Scientist: How does a small protein grip a helical surface rich in alanine, valine and leucine, with arginines at its edges? That is the problem at this site on an ANTAR domain-containing protein from Frankiaceae. Our candidate is a 64-residue minibinder.

The target is MTEPGQVTTSGWLGGADGRRLLASYLNHQLADAAAALRLARRMAGIHRDSAFGVALMGISTELAQDQASVRAVMDRLDLPTSRYRAAVGLLVDTAARLTPTSQLQARSPLRPALELAALRLAVERKWTVWTTLRALVDQDSRLDPGRLDALAYRARRQADSLDELRHDAARAALSPRTHTDAASA

The starting binder is SPPYKNLSLEEGQEMSQEIIAKMAADGLSDLPKYKKEFEKMFESLSDENQDKLVVFLSELPDQF

This is the structural model for those sequences.
């Protein structure tokens, strides 16, 4: 009788090295998500009286839900979260925005467009989180392929929305006579 | 650097803002030093205060 060789990739997530690598990866992604959420909330607050701010508020709500979805996946896989990595990521992000160079850039009419570009890039990185987890579905039945596909689709929609907002913000900042756009407000 | 004792949330918040200010003033030129200082402080907080500090940091303004 031949014992079947279980040299499949399904054992990868059951191994200590694979689990440590995935936990490290997801914890870094949680820290990135926390910084992105903070930026989105700040922008939504700054622009709260406009359609621009309404869109950012909606995206902020979704980003918070998506961060919770990463935590839920980690919980289902029994992977530990890192409070320290979340905290230090926010610490560094805050410091980076307070450098003299960043403070000079904060006065730019292009600042909203630059911040929306940064948010879009963060959402694109989140898309890679979902597609990376999606690639592991055959190795672990605790991963839900339908949920991961829905989260990836949502990330694409968020990126497209942010790119449209970025384009509008850039056009408004670079147009010589666009101050009349808010005449009814 | 000296070990931190069991810190209050308020002390943790104040130390975090001081580290942020130093990092920003240095243009982020020595991240490992400031991360180590922050880690020592963070480890001196209770689990509850660590969670609350994460919330505090997530709500900090980007401009002071």
């Amino acid at each position: 009788m031949t014992e079947p060789g279980q040299v499949t990739t399904s054992g990868w997530l059951g191994g200590a090295d694979g689990r440590r690598l995935l936990a490290s990866y997801l914890n870094h992604q949680l820290a990135d998500a926390a910084a992105a959420l903070r930026l989105a909330r700040r922008m939504a607050g700054i622009h709260r009286d406009s359609a621009f701010g309404v869109a950012l508020m909606g995206i902020s709500t979704e980003l918070a839900q998506d961060q919770a979805s990463v935590r839920a996946v980690m919980d289902r896989l029994d992977l530990p979260t890192s409070r320290y990595r979340a905290a230090v990521g926010l610490l560094v992000d805050t410091a980076a925005r307070l450098t003299p160079t960043s403070q000079l850039q904060a006065r730019s009419p292009l600042r909203p467009a630059l911040e929306l570009a940064a948010l879009r890039l963060a959402v694109e990185r989140k898309w890679t989180v979902w597609t990376t987890l999606r690639a592991l579905v055959d190795q672990d039945s605790r991963l839900d392929p339908g949920r991961l596909d829905a989260l990836a689709y949502r990330a694409r929609r968020q990126a497209d929305s942010l790119d449209e907002l970025r384009h509008d913000a850039a056009r408004a900042a670079l147009s010589p006579r666009t101050h009349t756009d808010a005449a009814s407000a | 650097s000296p070990p931190y004792k069991n810190l209050s949330l308020e002390e943790g918040q104040e130390m975090s803002q001081e580290i942020i200010a130093k990092m920003a003033a240095d243009g982020l030129s020595d991240l490992p030093k400031y991360k180590k200082e922050f880690e020592k402080m963070f480890e001196s907080l209770s689990d509850e205060n660590q969670d609350k500090l994460v919330v505090f940091l997530s709500e900090l303004p980007d401009q002071f």

Colleague: It lays three helices against the site, meeting the target's hydrophobic stretch from Y84 to L98 with mostly nonpolar side chains, and its arginines with acidic ones. All structures and effects here are computed, not measured. Each mutant is built on and compared with the parent, the best design so far.

Scientist: Would L28M+F38M bind better or worse than the parent?

Colleague: Worse, in the prediction, so the parent stays. In the binder's second helix, F38 spans the target's Y84, A87, V88 and L91, while methionine reaches only V88 and L91. M28 adds the target's V92, but that may not repay the loss of a broad aromatic ring.

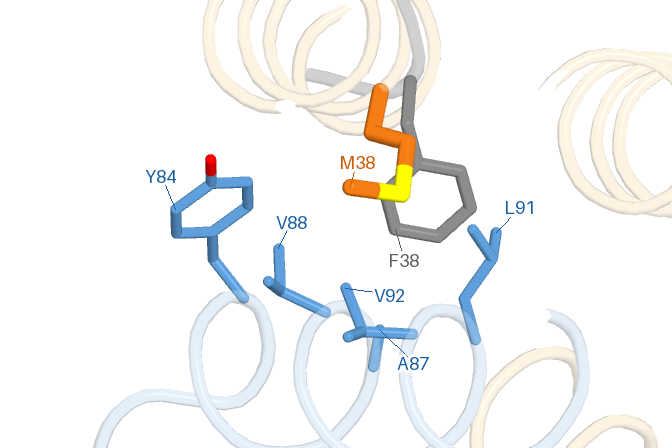
F38M beside the target's Y84, A87, V88, L91 and V92, with the old side chain gray, the new one orange and target residues blue. Here and below, any dashes link polar atoms that lie close in one sampled model; the text counts only contacts that most of the models share.

Scientist: What is the expected effect of L31S+D51P+L57A?

Colleague: It is expected to diminish binding greatly. S31 loses leucine's contact with the target's V92, and P51 gives up a salt bridge to its R83. A57 exchanges the target's L90 for L91. Proline may also distort the third helix, though the causes cannot be separated.

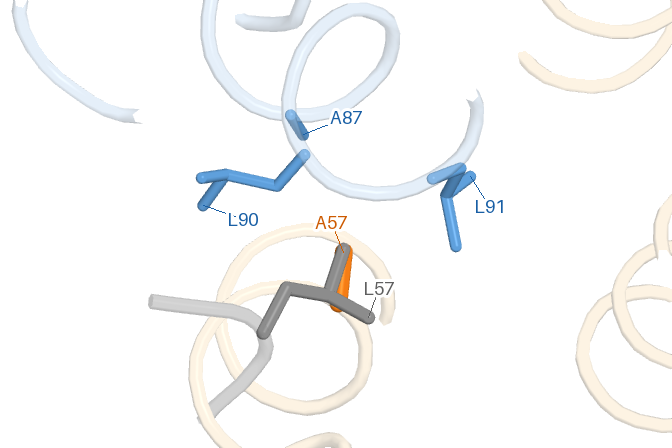
L57A with the target's A87, L90 and L91.

Scientist: Does binding survive F38Q+E59Q intact?

Colleague: No, it is predicted to weaken sharply. Like methionine, Q38 lets go of the target's Y84 and A87, and it also puts a polar amide against V88 and L91. Binder position 59 makes no lasting contact before or after, so the missing ring is the likelier cause.

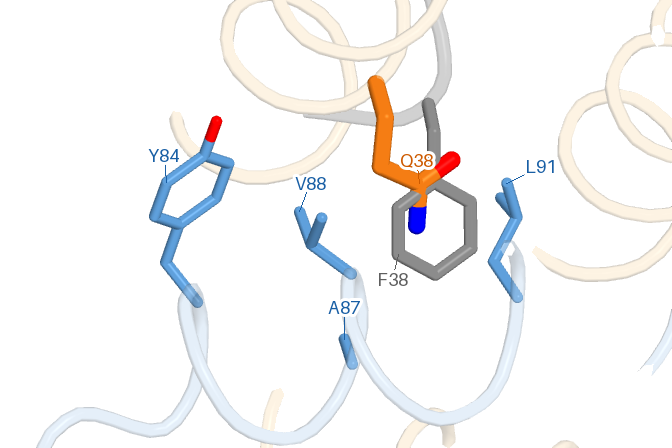
F38Q with the target's Y84, A87, V88 and L91.

Scientist: Is I20F+L57Y beneficial, detrimental or neutral?

Colleague: Strongly detrimental, as modelled. In the parent, I20 in the first helix sits against the target's L91, T94 and A95, and L57 against its A87 and L90. The aromatic replacements may be too bulky, but the mutant has no reliable placement from which to judge.

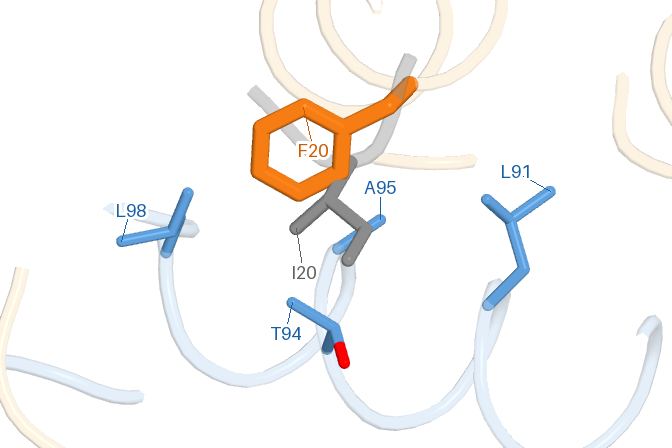
I20F with the target's L91, T94, A95 and L98.

Scientist: True or false: with I20F+F38P, the binder no longer binds as well as the parent.

Colleague: True, it is predicted to bind far less well. Again no trustworthy arrangement emerges. Proline removes the ring that covers the target's Y84 to L91 and could kink the second helix, so I20F cannot be blamed alone.

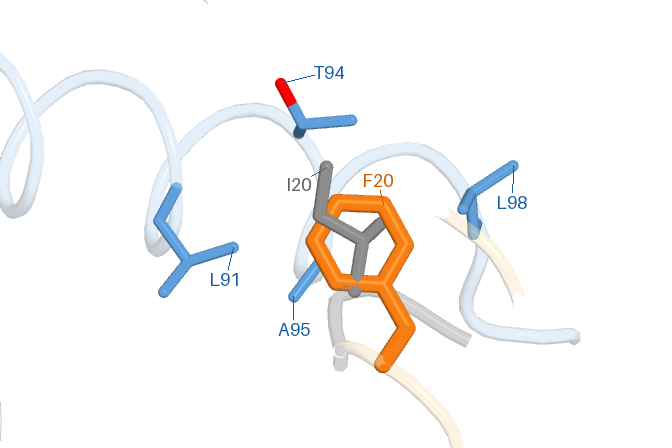
I20F, here paired with F38P, near the target's L91, T94, A95 and L98.

Scientist: Would L31A+Q50E+D51E bind better or worse?

Colleague: Neither; it is predicted to be about the same, and the parent is kept. A31 loses the target's V92, while E50 gains a salt bridge to its R83 and E51 preserves one. The changes may cancel, or each may matter little.

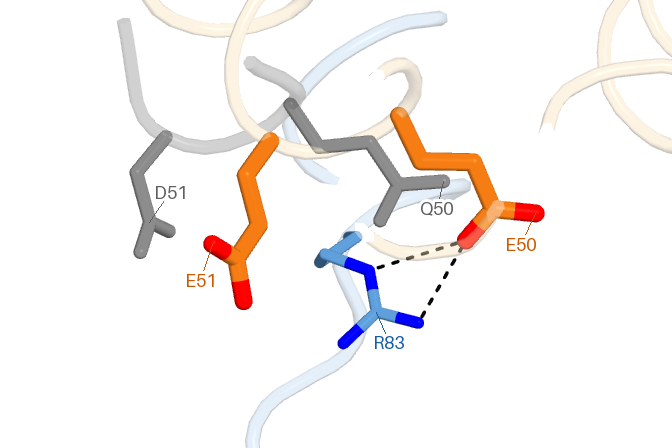
D51E and Q50E with the target's R83.

Scientist: What should we expect from F38I+F42M?

Colleague: Diminished binding is expected. I38 keeps the target's A87, V88 and L91 but loses Y84. M42 touches the same R83, Y84 and A87 as the binder's F42 does. Both remain hydrophobic, which suggests that the size and flat shape of the rings matter too.

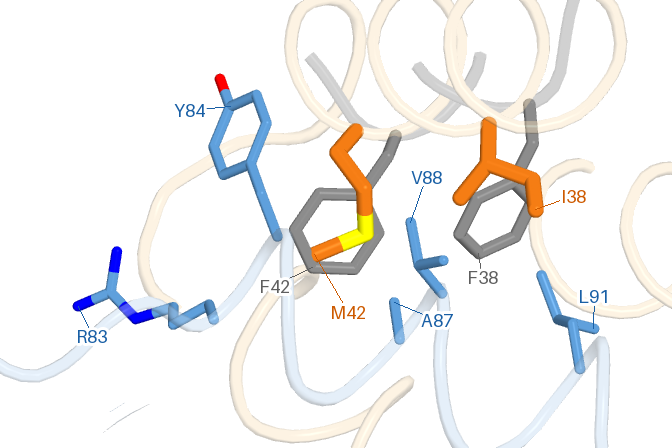
F38I and F42M with the target's R83, Y84, A87, V88 and L91.

Scientist: Does binding survive I20M+D47K+V54L?

Colleague: Yes, its predicted strength is about unchanged, but the binder shifts. M20 now lies on the target's A87, V88 and L91, and L54 moves from A87 to V92, A95 and A96. K47 abandons the salt bridge to R83 and touches P100. Perhaps the hydrophobic surface accepts more than one fit. The parent stays.

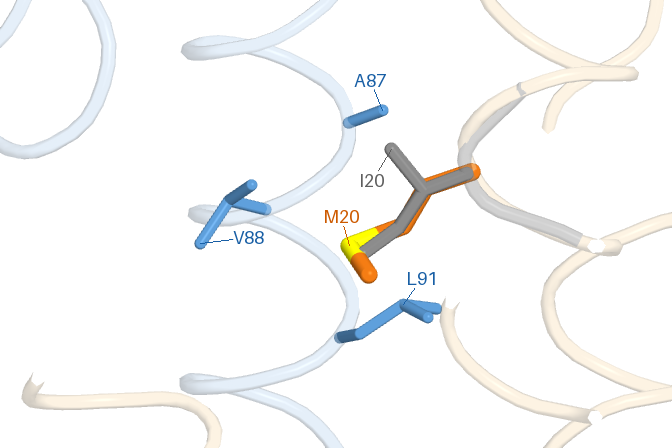
I20M with the target's A87, V88 and L91, the old binder laid onto the new pose.

Scientist: Which label fits I19L+D51S+E59R: beneficial, detrimental or neutral?

Colleague: Neutral, by prediction, so none is carried forward. L19 sits more firmly on the target's L91, and R59 only grazes its R38. S51 loses the salt bridge to R83, although the binder's Q50 gains a hydrogen bond there. That particular bridge therefore looks dispensable.

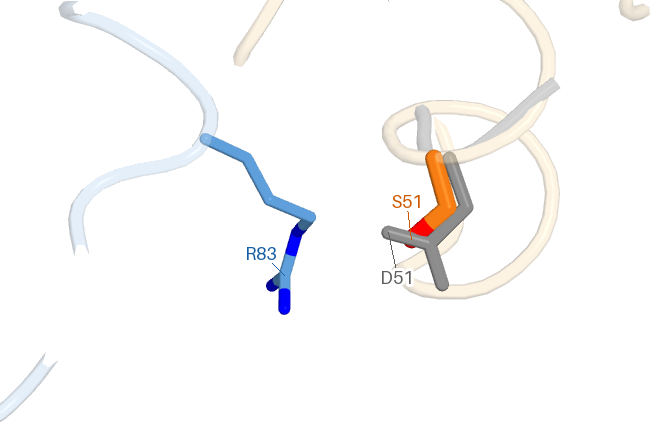
D51S with the target's R83.

Scientist: True or false: I19V+I20P+S58K binds less well than the parent.

Colleague: True, according to the prediction. V19 rests on the target's L91, and P20 keeps isoleucine's partners, though proline may strain the first helix. K58 still touches the target's L90 but brings a positive charge near its R71, a plausible source of repulsion.

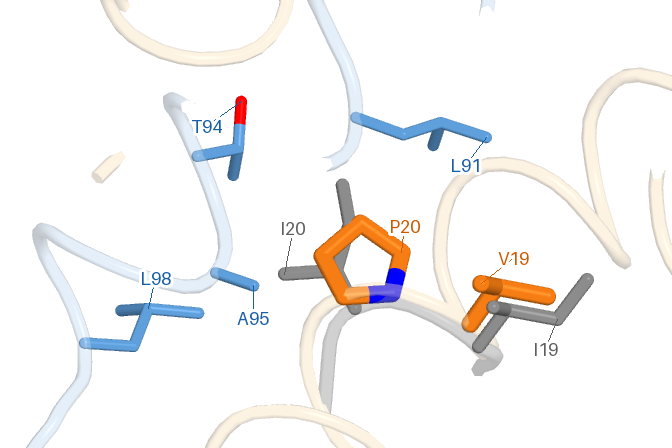
I20P and I19V with the target's L91, T94, A95 and L98.

Scientist: Would L31W+D51E+P61V bind better or worse?

Colleague: Better, as modelled, and it becomes the parent. W31 trades the target's V92 for V88 and L91. Where P61 only brushes the target, V61 rests on D93, T94 and R97 and forms a backbone hydrogen bond to R97. E51 touches R83 without a salt bridge. The added nonpolar surface and the hydrogen bond probably help, but no substitution is isolated.

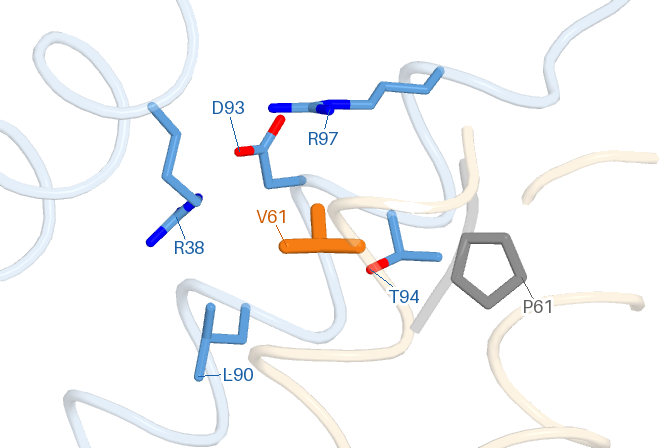
P61V with the target's R38, L90, D93, T94 and R97, the old binder laid onto the new pose.

Scientist: What is the expected effect of E39M+V54W+L57Q?

Colleague: A large drop in binding is expected, with no dependable pose. In the parent, E39 touches the target's Y84, V54 its R83 and A87, and L57 its A87 and L90. Tryptophan might crowd that patch, and glutamine is a poor chemical match for it.

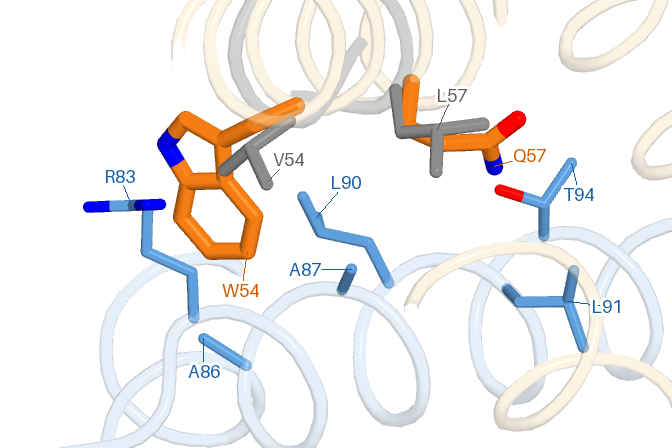
V54W and L57Q with the target's R83, A86, A87, L90, L91 and T94.

Scientist: Does binding come through I20Y+E51Y+S58W intact?

Colleague: No, predicted binding weakens greatly, and the binder sits differently. Y20 moves to the target's Y84, A87, V88 and L91, Y51 leaves R83, and W58 merely skims V92. The original arrangement may have no room for these rings.

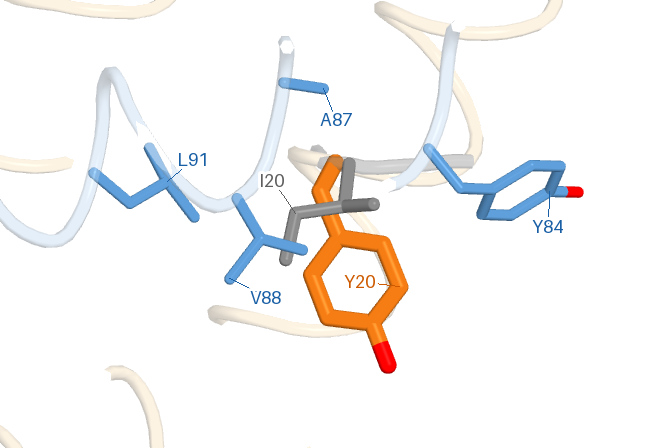
I20Y with the target's Y84, A87, V88 and L91, the old binder laid onto the new pose.

Scientist: Beneficial, detrimental or neutral for I20L+A24Y?

Colleague: Strongly detrimental in the model. L20 keeps isoleucine's partners, and Y24 adds the target's P100 to L98. However, the binder's I19, M23 and L28 lose the target's L91, V92 and A95, respectively. Tyrosine may prop the first helix away, though the contacts hardly explain so large a drop.

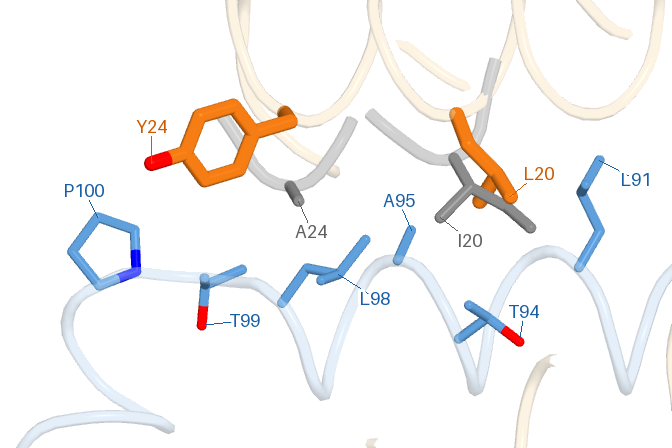
I20L and A24Y with the target's L91, T94, A95, L98, T99 and P100.

Scientist: True or false: with L28Q+S58E, the binder no longer binds as well as the parent.

Colleague: False; it is predicted to bind better, and both substitutions are kept. Q28 releases the target's A95 and A96, and the binder's W31 moves from V88 and L91 to cover them along with V92. E58 sits more firmly on the target's L90 than serine does, and its charge may suit the arginine-rich surroundings. Either substitution could be responsible.

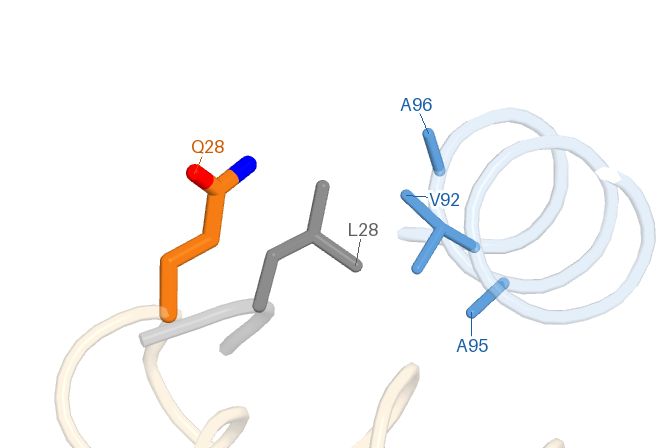
L28Q with the target's V92, A95 and A96.

Scientist: Which design is best overall?

Colleague: That one, carrying L28Q+L31W+D51E+S58E+P61V. Its modelled interface is confident, and it is predicted to bind far better than the start.

Its sequence is SPPYKNLSLEEGQEMSQEIIAKMAADGQSDWPKYKKEFEKMFESLSDENQEKLVVFLEELVDQF

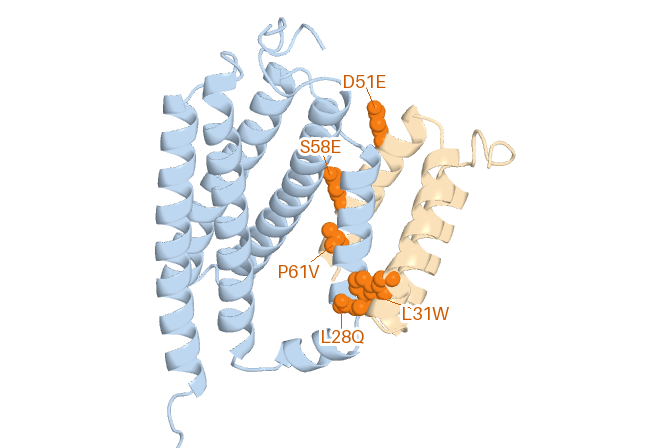
The whole final complex, with the target pale blue, the binder pale orange and side chains that differ from the start as orange spheres.

Scientist: So what does this target want from a binder?

Colleague: The predictions favor broad nonpolar coverage of its exposed helix. That means phenylalanines at binder positions 38 and 42 over the target's Y84 and A87, and tryptophan at 31 over its V92, A95 and A96, with glutamine at 28 alongside. Aliphatic side chains suit the rest: the binder's I20 and M23 on the target's L91 and A95, a small A24 by L98, and V54 and L57 on A87. The binder's V61 adds packing and a backbone hydrogen bond at the target's R97.

At the edge, they favor acidic or polar residues at binder positions 47, 50 and 51 around the target's R83, though no single salt bridge appears essential, and glutamate at 58. They disfavor giving up the binder's F38, adding aromatic bulk at 20, 24, 54 or 57, putting proline inside the helices, and placing lysine at 58. Since every mutant combines substitutions, each of these preferences is an inference.